# Antibody substitutions at the surface of a YbaB/EbfC protein

The binder covers a helix face, neighboring strands and a short loop on a YbaB/EbfC family DNA-binding protein from Nocardiaceae. This surface mixes charged side chains with nonpolar patches. Every structure here is a computed model, and every binding outcome is a prediction from such models rather than a measurement.

Target sequence: MTHARTTELDALVGRVQHRLDILRETHEQLDRIRFRVTSPDNLVTVVADGSGAMVELELAENLRSVSARRLSSTIATVAADAALAALDQREAILQSLQASLTDS

Starting antibody Fv: VH: QVQLVQSGAEVKKPGSSVKVSCKASGGSFSRLATHWVRQAPGQGLEWMGIISLAYDYEYYNQRFKGRVTITADESTSTAYMELSSLRSEDTAVYYCARRRGGKGGLYFMAVWGQGTLVTVSS VL: DIVMTQTPLSLSVTPGQPASISCRSSQSLTEDFNNKLLHWYLQKPGQSPQLLIYEGFFRYSGVPDRFSGSGSGTDFTLKISRVEAEDVGVYYCMQILEFPFTFGQGTKLEIK

Computed backbone of the complex, before any changes:
Amino acid sequence: MTHARTTELDALVGRVQHRLDILRETHEQLDRIRFRVTSPDNLVTVVADGSGAMVELELAENLRSVSARRLSSTIATVAADAALAALDQREAILQSLQASLTDS
Amino acid sequence: QVQLVQSGAEVKKPGSSVKVSCKASGGSFSRLATHWVRQAPGQGLEWMGIISLAYDYEYYNQRFKGRVTITADESTSTAYMELSSLRSEDTAVYYCARRRGGKGGLYFMAVWGQGTLVTVSS
Amino acid sequence: DIVMTQTPLSLSVTPGQPASISCRSSQSLTEDFNNKLLHWYLQKPGQSPQLLIYEGFFRYSGVPDRFSGSGSGTDFTLKISRVEAEDVGVYYCMQILEFPFTFGQGTKLEIK
Repeated sequence: MTHARTTELDALVGRVQHRLDILRETHEQLDRIRFRVTSPDNLVTVVADGSGAMVELELAENLRSVSARRLSSTIATVAADAALAALDQREAILQSLQASLTDS
Repeated sequence: QVQLVQSGAEVKKPGSSVKVSCKASGGSFSRLATHWVRQAPGQGLEWMGIISLAYDYEYYNQRFKGRVTITADESTSTAYMELSSLRSEDTAVYYCARRRGGKGGLYFMAVWGQGTLVTVSS
Repeated sequence: DIVMTQTPLSLSVTPGQPASISCRSSQSLTEDFNNKLLHWYLQKPGQSPQLLIYEGFFRYSGVPDRFSGSGSGTDFTLKISRVEAEDVGVYYCMQILEFPFTFGQGTKLEIK
């Protein structure tokens, strides 16, 4: 193997390592996704992760004036909004990854 | 993709009312939050209020002192903003805005109507 | 009401050069999970506003990667790494922490 081939292999390894760093950083970003949504009436708060799964549910202390039906509907709606927002962040991060890999 | 189409320009006298409509093309997303924002000529943006059928909720910026009413008709995918007791300083372009389906959070204004000019003159 | 203060109010930039717009809020807009309750909008001449950056950081669909958002707490920045002719317009920050939602005064970007 000549000096020119060794230098070419070193450059290839460097490009691969750079792309692996980008992928690792993206993985960490995806793992950190948490999106908090509070209903407009401030009674329900949900946190969703990067898969859209609900990881936290918080309810206000004063629920006396709220029917169970309204509360159930609000919880379902807040959970859906949190999941959609978290999945949107996931999509944005993945699009940024695609752009970074194209430039490198 | 969703588009918001607003009613046409209006010329009004002081003291009267105006009702601007905002229809979502395709008939979807009528339950998602609709925001109303206005812009006086040469001025910045001013948030007026929000309605969400999904949350059975509305809020009006207190700056308008009860002159604003925002409603929505799910069957036609149309939101309405009515501003009463019009004054010359209410001359502005009025915009509706919504989030785009599953994009962004609850309060994203990602899809905007074309704007409706309301001119209030004596 | 939360006051949003933008600087500068007007900006003239040579094509290809960077631009930076600052937005300061009267209250912290950062929550426990790094959610930044602030959005950036661009209103091009004669057009409706368009969402540019959401949650202080994320580019909305179709926004070029020369646009980036940063900051936390009460101080936020929109940067354009290389200004192009189509970037002309008025840039607004907006807080979504509490009603009524409020915009900054706007920053007019022009090409030299």

Numbering runs sequentially along each chain, without an antibody numbering scheme. Each mutant is built from and compared with the reference, the best design so far.

## The target's acidic helix face and adjoining loop

Q: What happens with heavy-chain Y55V in CDR-H2, plus R99K and K103Y in CDR-H3?

A: The combination is expected to hurt. In the reference, heavy-chain Tyr55 rests against target Ser39, Pro40, Thr77 and Val78 and hydrogen-bonds to Asp81. Heavy-chain Arg99 and Lys103 form salt bridges with target Asp81 and Glu91, respectively. The mutant cannot be placed reliably, but valine's shorter reach and the lost charge at 103 are plausible costs.

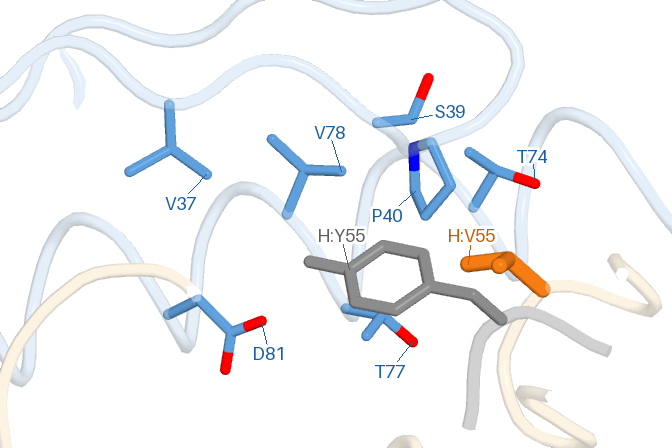
Heavy-chain Y55V near target Pro40 and Asp81, with the old side chain gray, the new one orange and target residues blue. Here and below, any dashes link polar atoms that lie close in one sampled model; the description keeps to bonds found in a majority of the models.

Q: How do heavy-chain Y55E and Y57L fare with light-chain E31Y and F33D?

A: They are expected to hurt badly. They remove heavy-chain rings from target Pro40 and a light-chain ring from target Arg34, Arg36 and Val47; light-chain Glu31 only grazes target Arg36. The new arrangement is uncertain, though heavy-chain Glu55 could repel target Asp81.

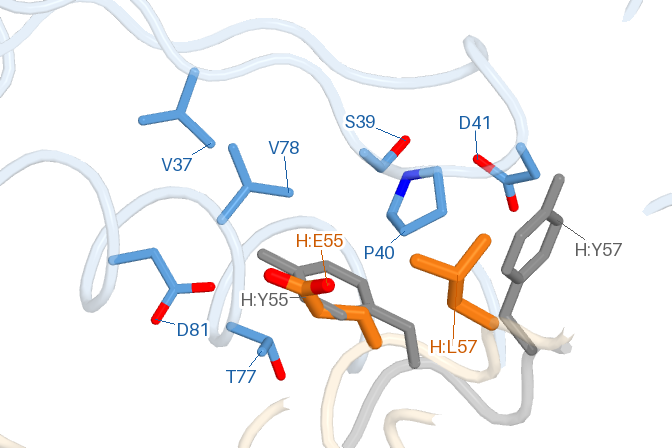
Heavy-chain Y55E and Y57L, overlaid on the reference pose beside target Pro40, Asp41 and Asp81.

Q: What about heavy-chain D56S and Y57D with light-chain F33R and F58Q?

A: This set is expected to hurt. Heavy-chain Asp56 gives up its salt bridge to target Arg70, and light-chain Phe58 its ring against target Gln89 and Ile93. Without a dependable model, repulsion is only an inference: heavy-chain Asp57 would face target Asp41, and light-chain Arg33 the target's arginines.

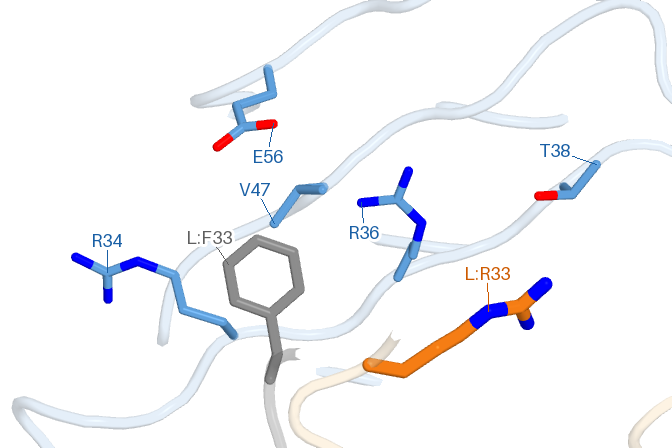
Light-chain F33R, overlaid on the reference pose beside target Arg34, Arg36 and Val47.

## CDR-H3 and the light-chain loops

Q: What follows from heavy-chain K103L, G105F and F108H with light-chain F33K?

A: Together they are expected to hurt. Heavy-chain Gly105 only brushes target Ala85, and heavy-chain Phe108 has no lasting contact. The mutant's placement is unresolved, but leucine cannot keep the salt bridge to target Glu91, and lysine may sit poorly beside target Arg34 and Arg36.

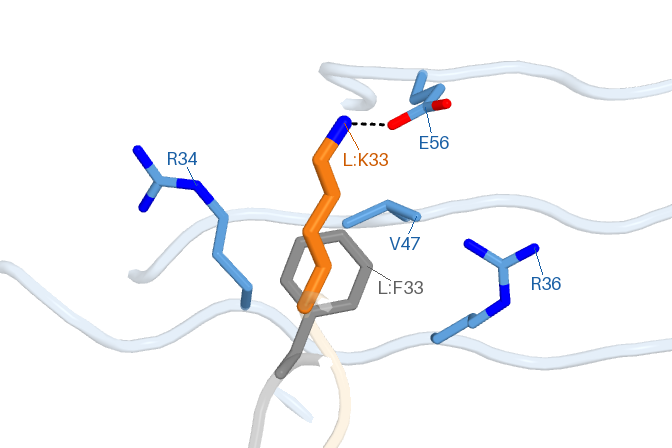
Light-chain F33K with target Arg34, Arg36 and Glu56.

Q: How does heavy-chain Y55K perform with heavy-chain Y107F and light-chain R59S?

A: These are expected to hurt greatly. In the reference, heavy-chain Tyr107 skims target Thr38 and Pro40, while light-chain Arg59 makes no consistent contact. No reliable complex emerges. Lysine could in principle pair with target Asp81, but that may not make up for the ring of heavy-chain Tyr55.

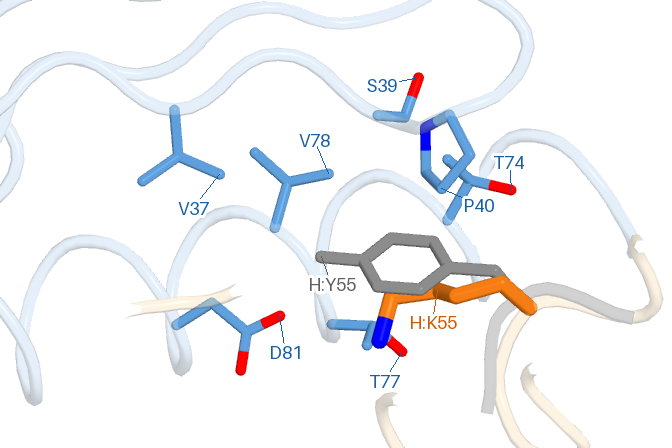
Heavy-chain Y55K, overlaid on the reference pose beside target Pro40, Val78 and Asp81.

Q: What is the effect of heavy-chain Y107M with light-chain N35W and F58T?

A: The trio is expected to hurt. Light-chain Asn35 lies just within reach of target Arg34, Phe35 and Arg36, where tryptophan may be too bulky. Threonine offers target Gln89 and Ile93 less surface than phenylalanine. Both explanations are tentative, since the mutant's position is unclear.

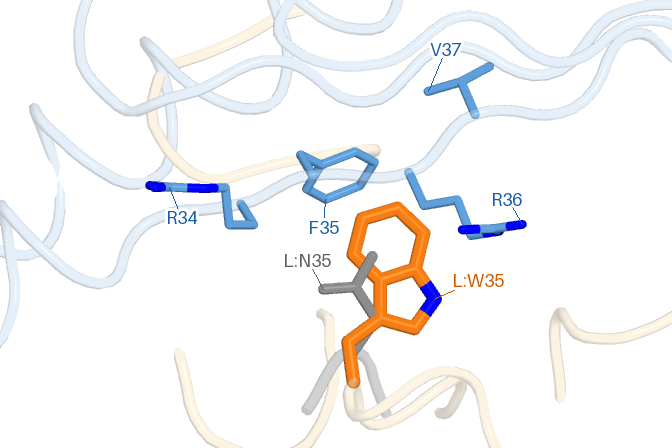
Light-chain N35W, overlaid on the reference pose beside target Arg34, Phe35 and Arg36.

## The target's strands and the nearby helix

Q: What do light-chain F33Y and L37Y in CDR-L1 do alongside F57W and F58L in CDR-L2?

A: They are expected to help greatly, and this mutant becomes the reference. Light-chain Tyr33 preserves the packing against target Arg34, Arg36 and Val47, and light-chain Tyr37 just reaches target Arg36. Light-chain Trp57 settles against target Ala92, whereas phenylalanine only grazes target Gln29. Light-chain Leu58 makes lighter contact than the ring it replaces.

Elsewhere, light-chain Glu31 gains a salt bridge to target Arg36, while heavy-chain Asp56 and Leu106 add packing against target Arg70 and Phe35, respectively. Larger aromatics may seat the binder better, but no single substitution can take the credit.

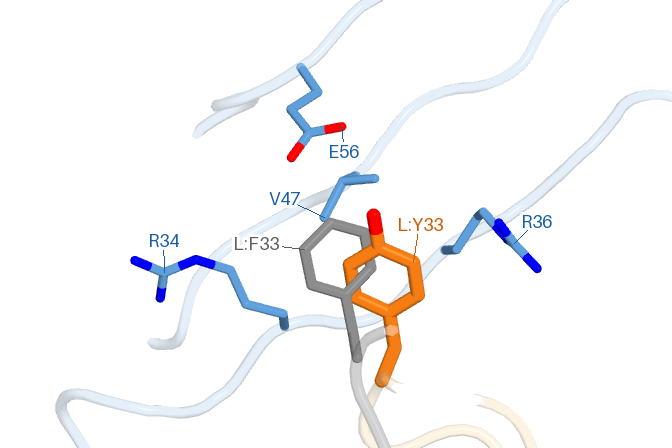
Light-chain F33Y with target Arg34, Arg36 and Val47.

Q: What comes of heavy-chain Y57K and K103I with light-chain N34Q?

A: This combination is expected to hurt severely. Heavy-chain Lys57 loses the ring's packing on target Pro40 and Asp41, and heavy-chain Ile103 loses the bridge to target Glu91. Light-chain Phe99 also leaves target Pro40. New hydrogen bonds to the target backbone, from light-chain Gln34 to target Arg32 and heavy-chain Tyr59 to target Pro40, apparently cannot compensate.

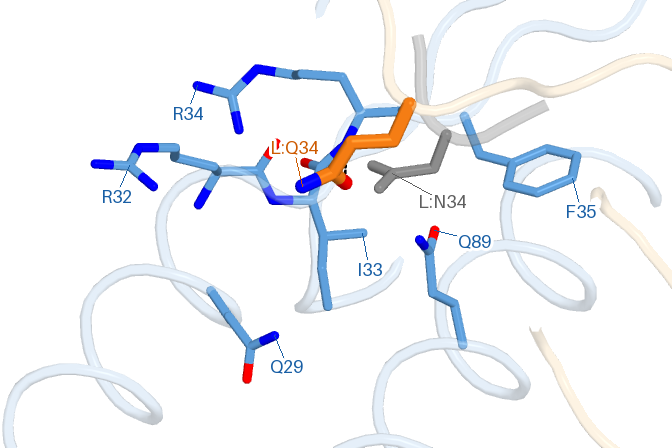
Light-chain N34Q with target Arg32, Ile33 and Arg34.

Q: How do heavy-chain R100Y and K103Y combine with light-chain N35W and W57T?

A: They are expected to hurt a great deal. Heavy-chain Arg100 has no stable contact to lose, but heavy-chain Lys103 pairs with target Glu91. The reference's light-chain Asn35 hydrogen-bonds to the backbone of target Arg36, and light-chain Trp57 covers target Ala92. Disrupting these is a plausible cause, although the mutant's geometry is uncertain.

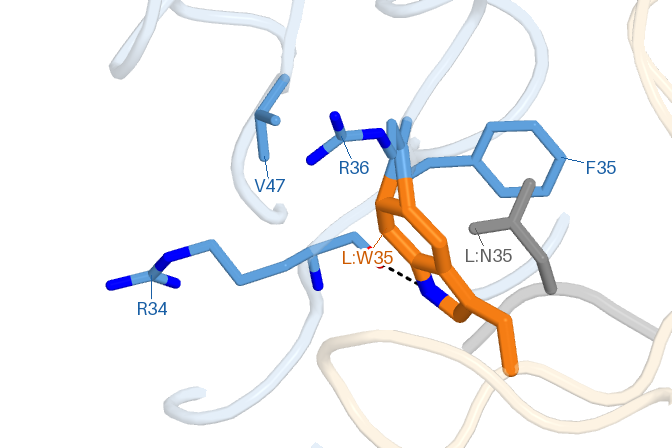
Light-chain N35W with target Arg34, Phe35 and Arg36.

Q: What happens with heavy-chain R99H and light-chain E31N and N34H?

A: The set is expected to help and is carried forward as the reference. Heavy-chain position 99 and light-chain position 31 lose their salt bridges to target Asp81 and Arg36, and light-chain His34 lets go of target Arg34. Heavy-chain Leu106 also leaves target Phe35.

In exchange, light-chain Asn35 and Tyr37 gain hydrogen bonds to the target backbone at Arg34 and Arg36, respectively, and the tyrosine lies against target Phe35. CDR-L1 may fit the strand better, though the substituted residues' own contacts do not explain the gain.

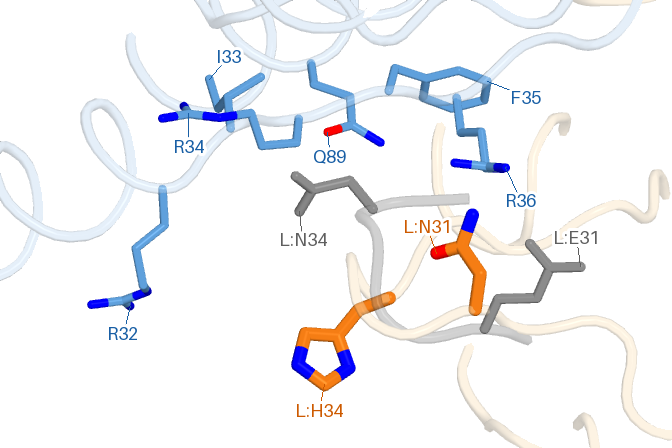
Light-chain N34H and E31N with target Arg34, Phe35 and Arg36.

## Along the target helix

Q: What results from heavy-chain Y55I, Y57T and K103Y with light-chain L58Y?

A: These substitutions are expected to hurt sharply. Heavy-chain Ile55 keeps some packing but cannot hydrogen-bond to target Asp81, and heavy-chain Thr57 leaves the target loop for Arg70. Heavy-chain Tyr103 trades salt bridges with target Asp88 and Glu91 for packing farther along the helix. Light-chain Tyr58 meets target Gln89 and Ala92. The binder shifts, and its new contacts seem a poor exchange.

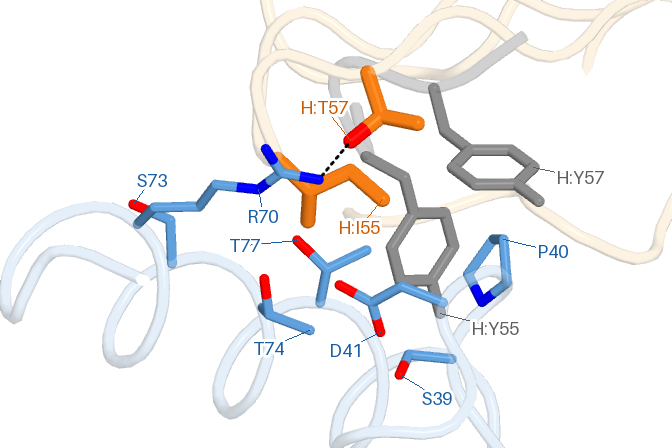
Heavy-chain Y55I and Y57T with target Pro40, Arg70 and Thr77.

Q: What about heavy-chain Y55F, D56S and Y107F with light-chain L58G?

A: They are expected to hurt heavily. No trustworthy placement results, but heavy-chain Phe55 lacks the hydroxyl for target Asp81, serine lacks the charge for target Arg70, and glycine has no side chain to lay against target Asp88 and Gln89. Any of these could contribute.

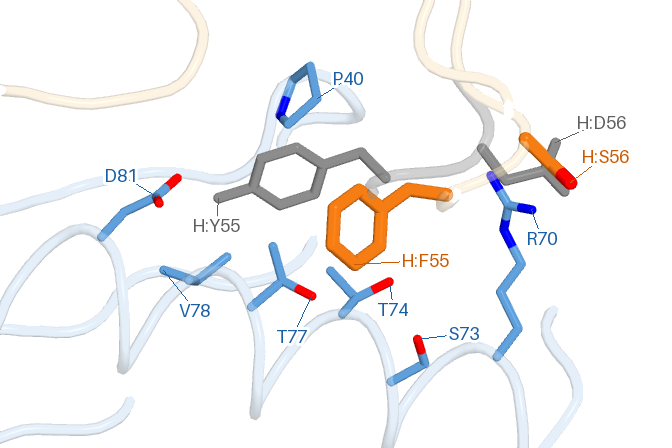
Heavy-chain Y55F and D56S, overlaid on the reference pose beside target Arg70 and Asp81.

Q: How does heavy-chain D56I fare with light-chain N31R, Y54F and L58V?

A: The group is expected to hurt greatly. Isoleucine touches target Arg70 without pairing with its charge. In the light-chain framework, Phe54 loses tyrosine's hydrogen bond to target Asp88, and heavy-chain Gly104 loses its bond to that residue as the binder shifts. Light-chain Arg31 and Val58 make little or no contact. The lost polar interactions may be what aligns the binder.

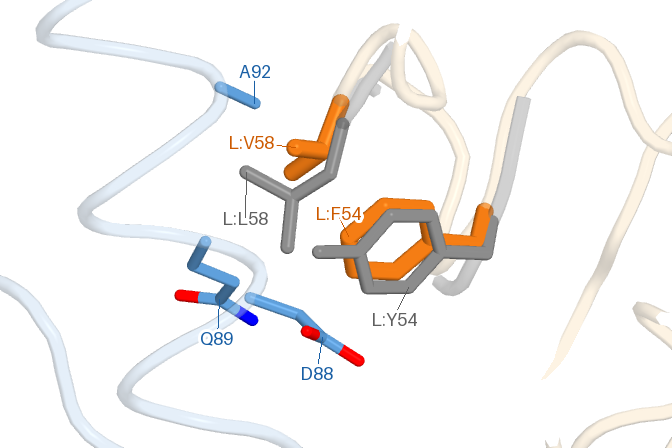
Light-chain L58V and Y54F near target Asp88, Gln89 and Ala92, with the old binder overlaid on the new pose.

Q: What do heavy-chain Y55W, G102T, K103G and Y107E do?

A: Collectively they are expected to hurt badly. In a shifted complex, tryptophan still meets target Pro40, Thr74 and Thr77 but makes no hydrogen bond to Asp81. Glycine forfeits lysine's salt bridges, threonine only skims the helix, and glutamate approaches target Asp81. Removing positive charge while adding negative charge probably suits this acidic face poorly.

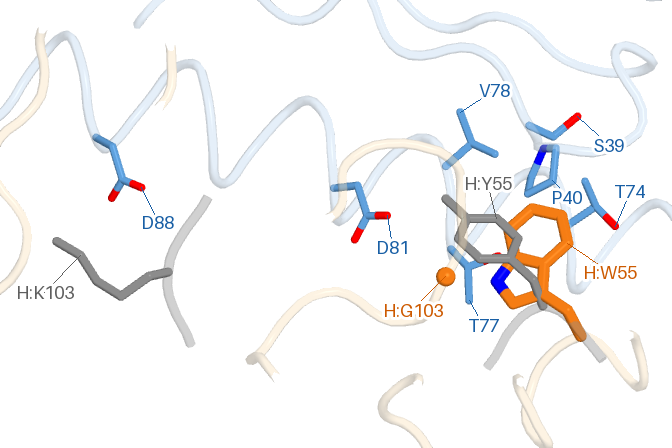
Heavy-chain Y55W and K103G with target Pro40, Asp81 and Asp88.

## CDR-H2 and the loop around target Pro40

Q: What follows from heavy-chain A54D and Y57N with light-chain N31R?

A: This trio is expected to hurt severely. Heavy-chain Asn57 still touches target Pro40 but loses the bond to its backbone and the packing on target Asp41. The new aspartate only brushes target Thr77, the arginine finds no steady partner, and heavy-chain Leu106 leaves target Val37. Thinner coverage around the loop may be responsible.

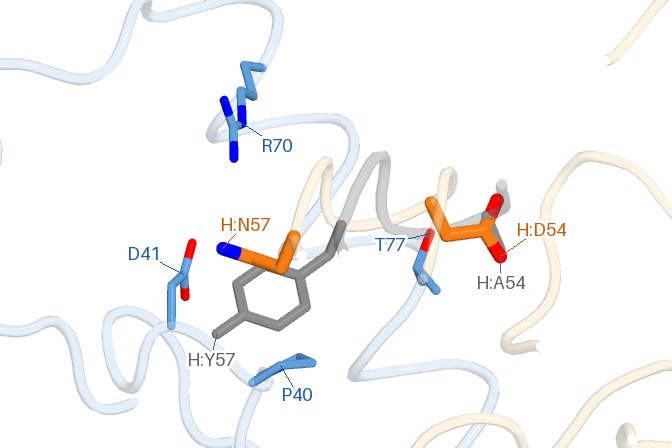
Heavy-chain Y57N and A54D with target Pro40, Asp41 and Thr77.

Q: How does heavy-chain Y57R perform with light-chain Y33I, Y37D and F99P?

A: The changes are expected to hurt a great deal. In the reference, heavy-chain Tyr57 and light-chain Phe99 both touch target Pro40. Light-chain Tyr33 hydrogen-bonds to target Glu56, and light-chain Tyr37 rests on target Phe35. The mutant has no well-defined placement, plausibly because so much aromatic surface disappears.

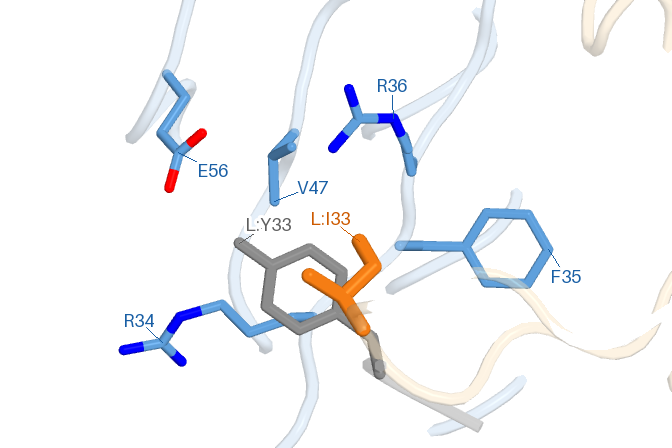
Light-chain Y33I with target Arg34, Val47 and Glu56.

Q: What comes of heavy-chain Y55R and D56S with light-chain L58F?

A: This set is expected to hurt sharply. It removes the heavy-chain ring that spans target Pro40 and the helix, along with the charge that pairs with target Arg70, and enlarges the light-chain residue beside target Asp88 and Gln89. Heavy-chain Arg55 might also repel target Arg70, but the modeled complex is too uncertain to settle the cause.

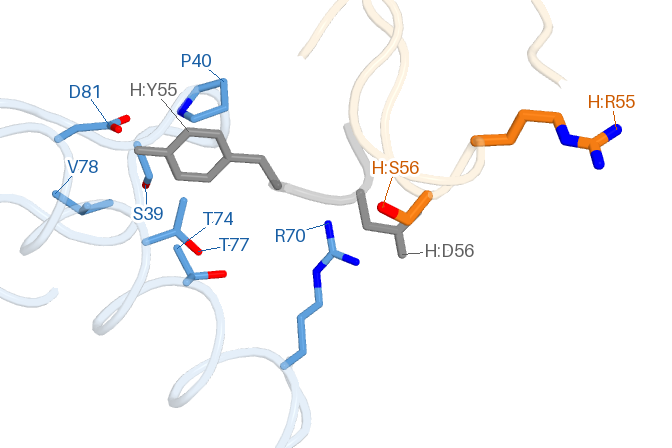
Heavy-chain Y55R and D56S, overlaid on the reference pose beside target Pro40, Arg70 and Asp81.

Q: What is the effect of heavy-chain L32Y, Y57F and L106I?

A: They are expected to make little difference, so the reference stays. Phenylalanine preserves packing on target Pro40 and Asp41 without the backbone hydrogen bond, suggesting that the ring matters more than the hydroxyl. Isoleucine keeps contact with target Val37, and the new CDR-H1 tyrosine grazes target Leu84. A new salt bridge from heavy-chain Arg31 to target Asp81 could mask a small loss.

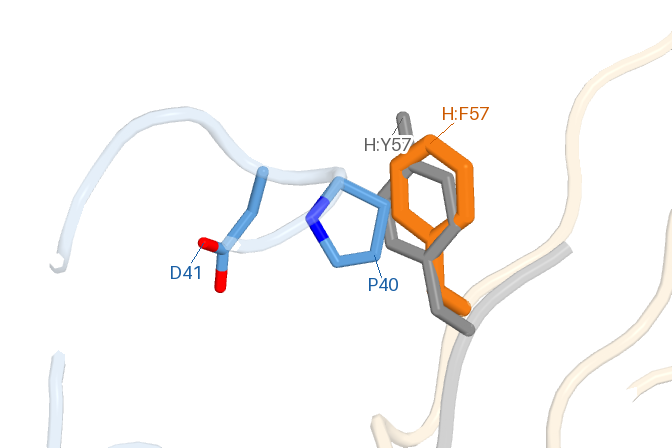
Heavy-chain Y57F with target Pro40 and Asp41.

## The whole interface

The best design carries heavy-chain R99H and light-chain E31N, F33Y, N34H, L37Y, F57W and F58L. Together these are expected to help greatly relative to the start, and the interface is modeled with confidence.

Final sequence: VH: QVQLVQSGAEVKKPGSSVKVSCKASGGSFSRLATHWVRQAPGQGLEWMGIISLAYDYEYYNQRFKGRVTITADESTSTAYMELSSLRSEDTAVYYCARHRGGKGGLYFMAVWGQGTLVTVSS VL: DIVMTQTPLSLSVTPGQPASISCRSSQSLTNDYHNKYLHWYLQKPGQSPQLLIYEGWLRYSGVPDRFSGSGSGTDFTLKISRVEAEDVGVYYCMQILEFPFTFGQGTKLEIK

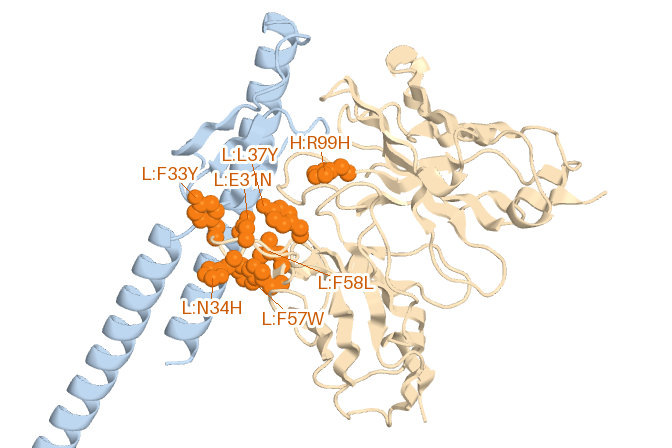
The final complex, with the target pale blue, the binder pale orange and side chains that differ from the start as orange spheres.

Because the substitutions come in groups, preferences at individual positions are inferences. On the heavy chain, the predictions favor Tyr55, which spans the target's loop and helix and bonds to target Asp81, and an aromatic ring at 57 against target Pro40. They also favor complementary charges, with heavy-chain Asp56 facing target Arg70 and heavy-chain Lys103 facing target Asp88 and Glu91. Heavy-chain Gly104 supplies a backbone bond to target Asp88, and either leucine or isoleucine at 106 covers target Val37.

On the light chain, the predictions favor Tyr33, Asn35 and Tyr37 along the target's strands, combining packing with hydrogen bonds. Light-chain Tyr54, Trp57 and Leu58 cover the target helix from Asp88 to Ala92, and light-chain Phe99 adds a ring against target Pro40.

Not every salt bridge appears necessary, as heavy-chain 99 and light-chain 31 suggest. What the predictions disfavor is replacing the central rings with small or charged side chains, putting a bulky residue at light-chain 35, removing the charges at heavy-chain 56 and 103, or bringing an acid close to target Asp81.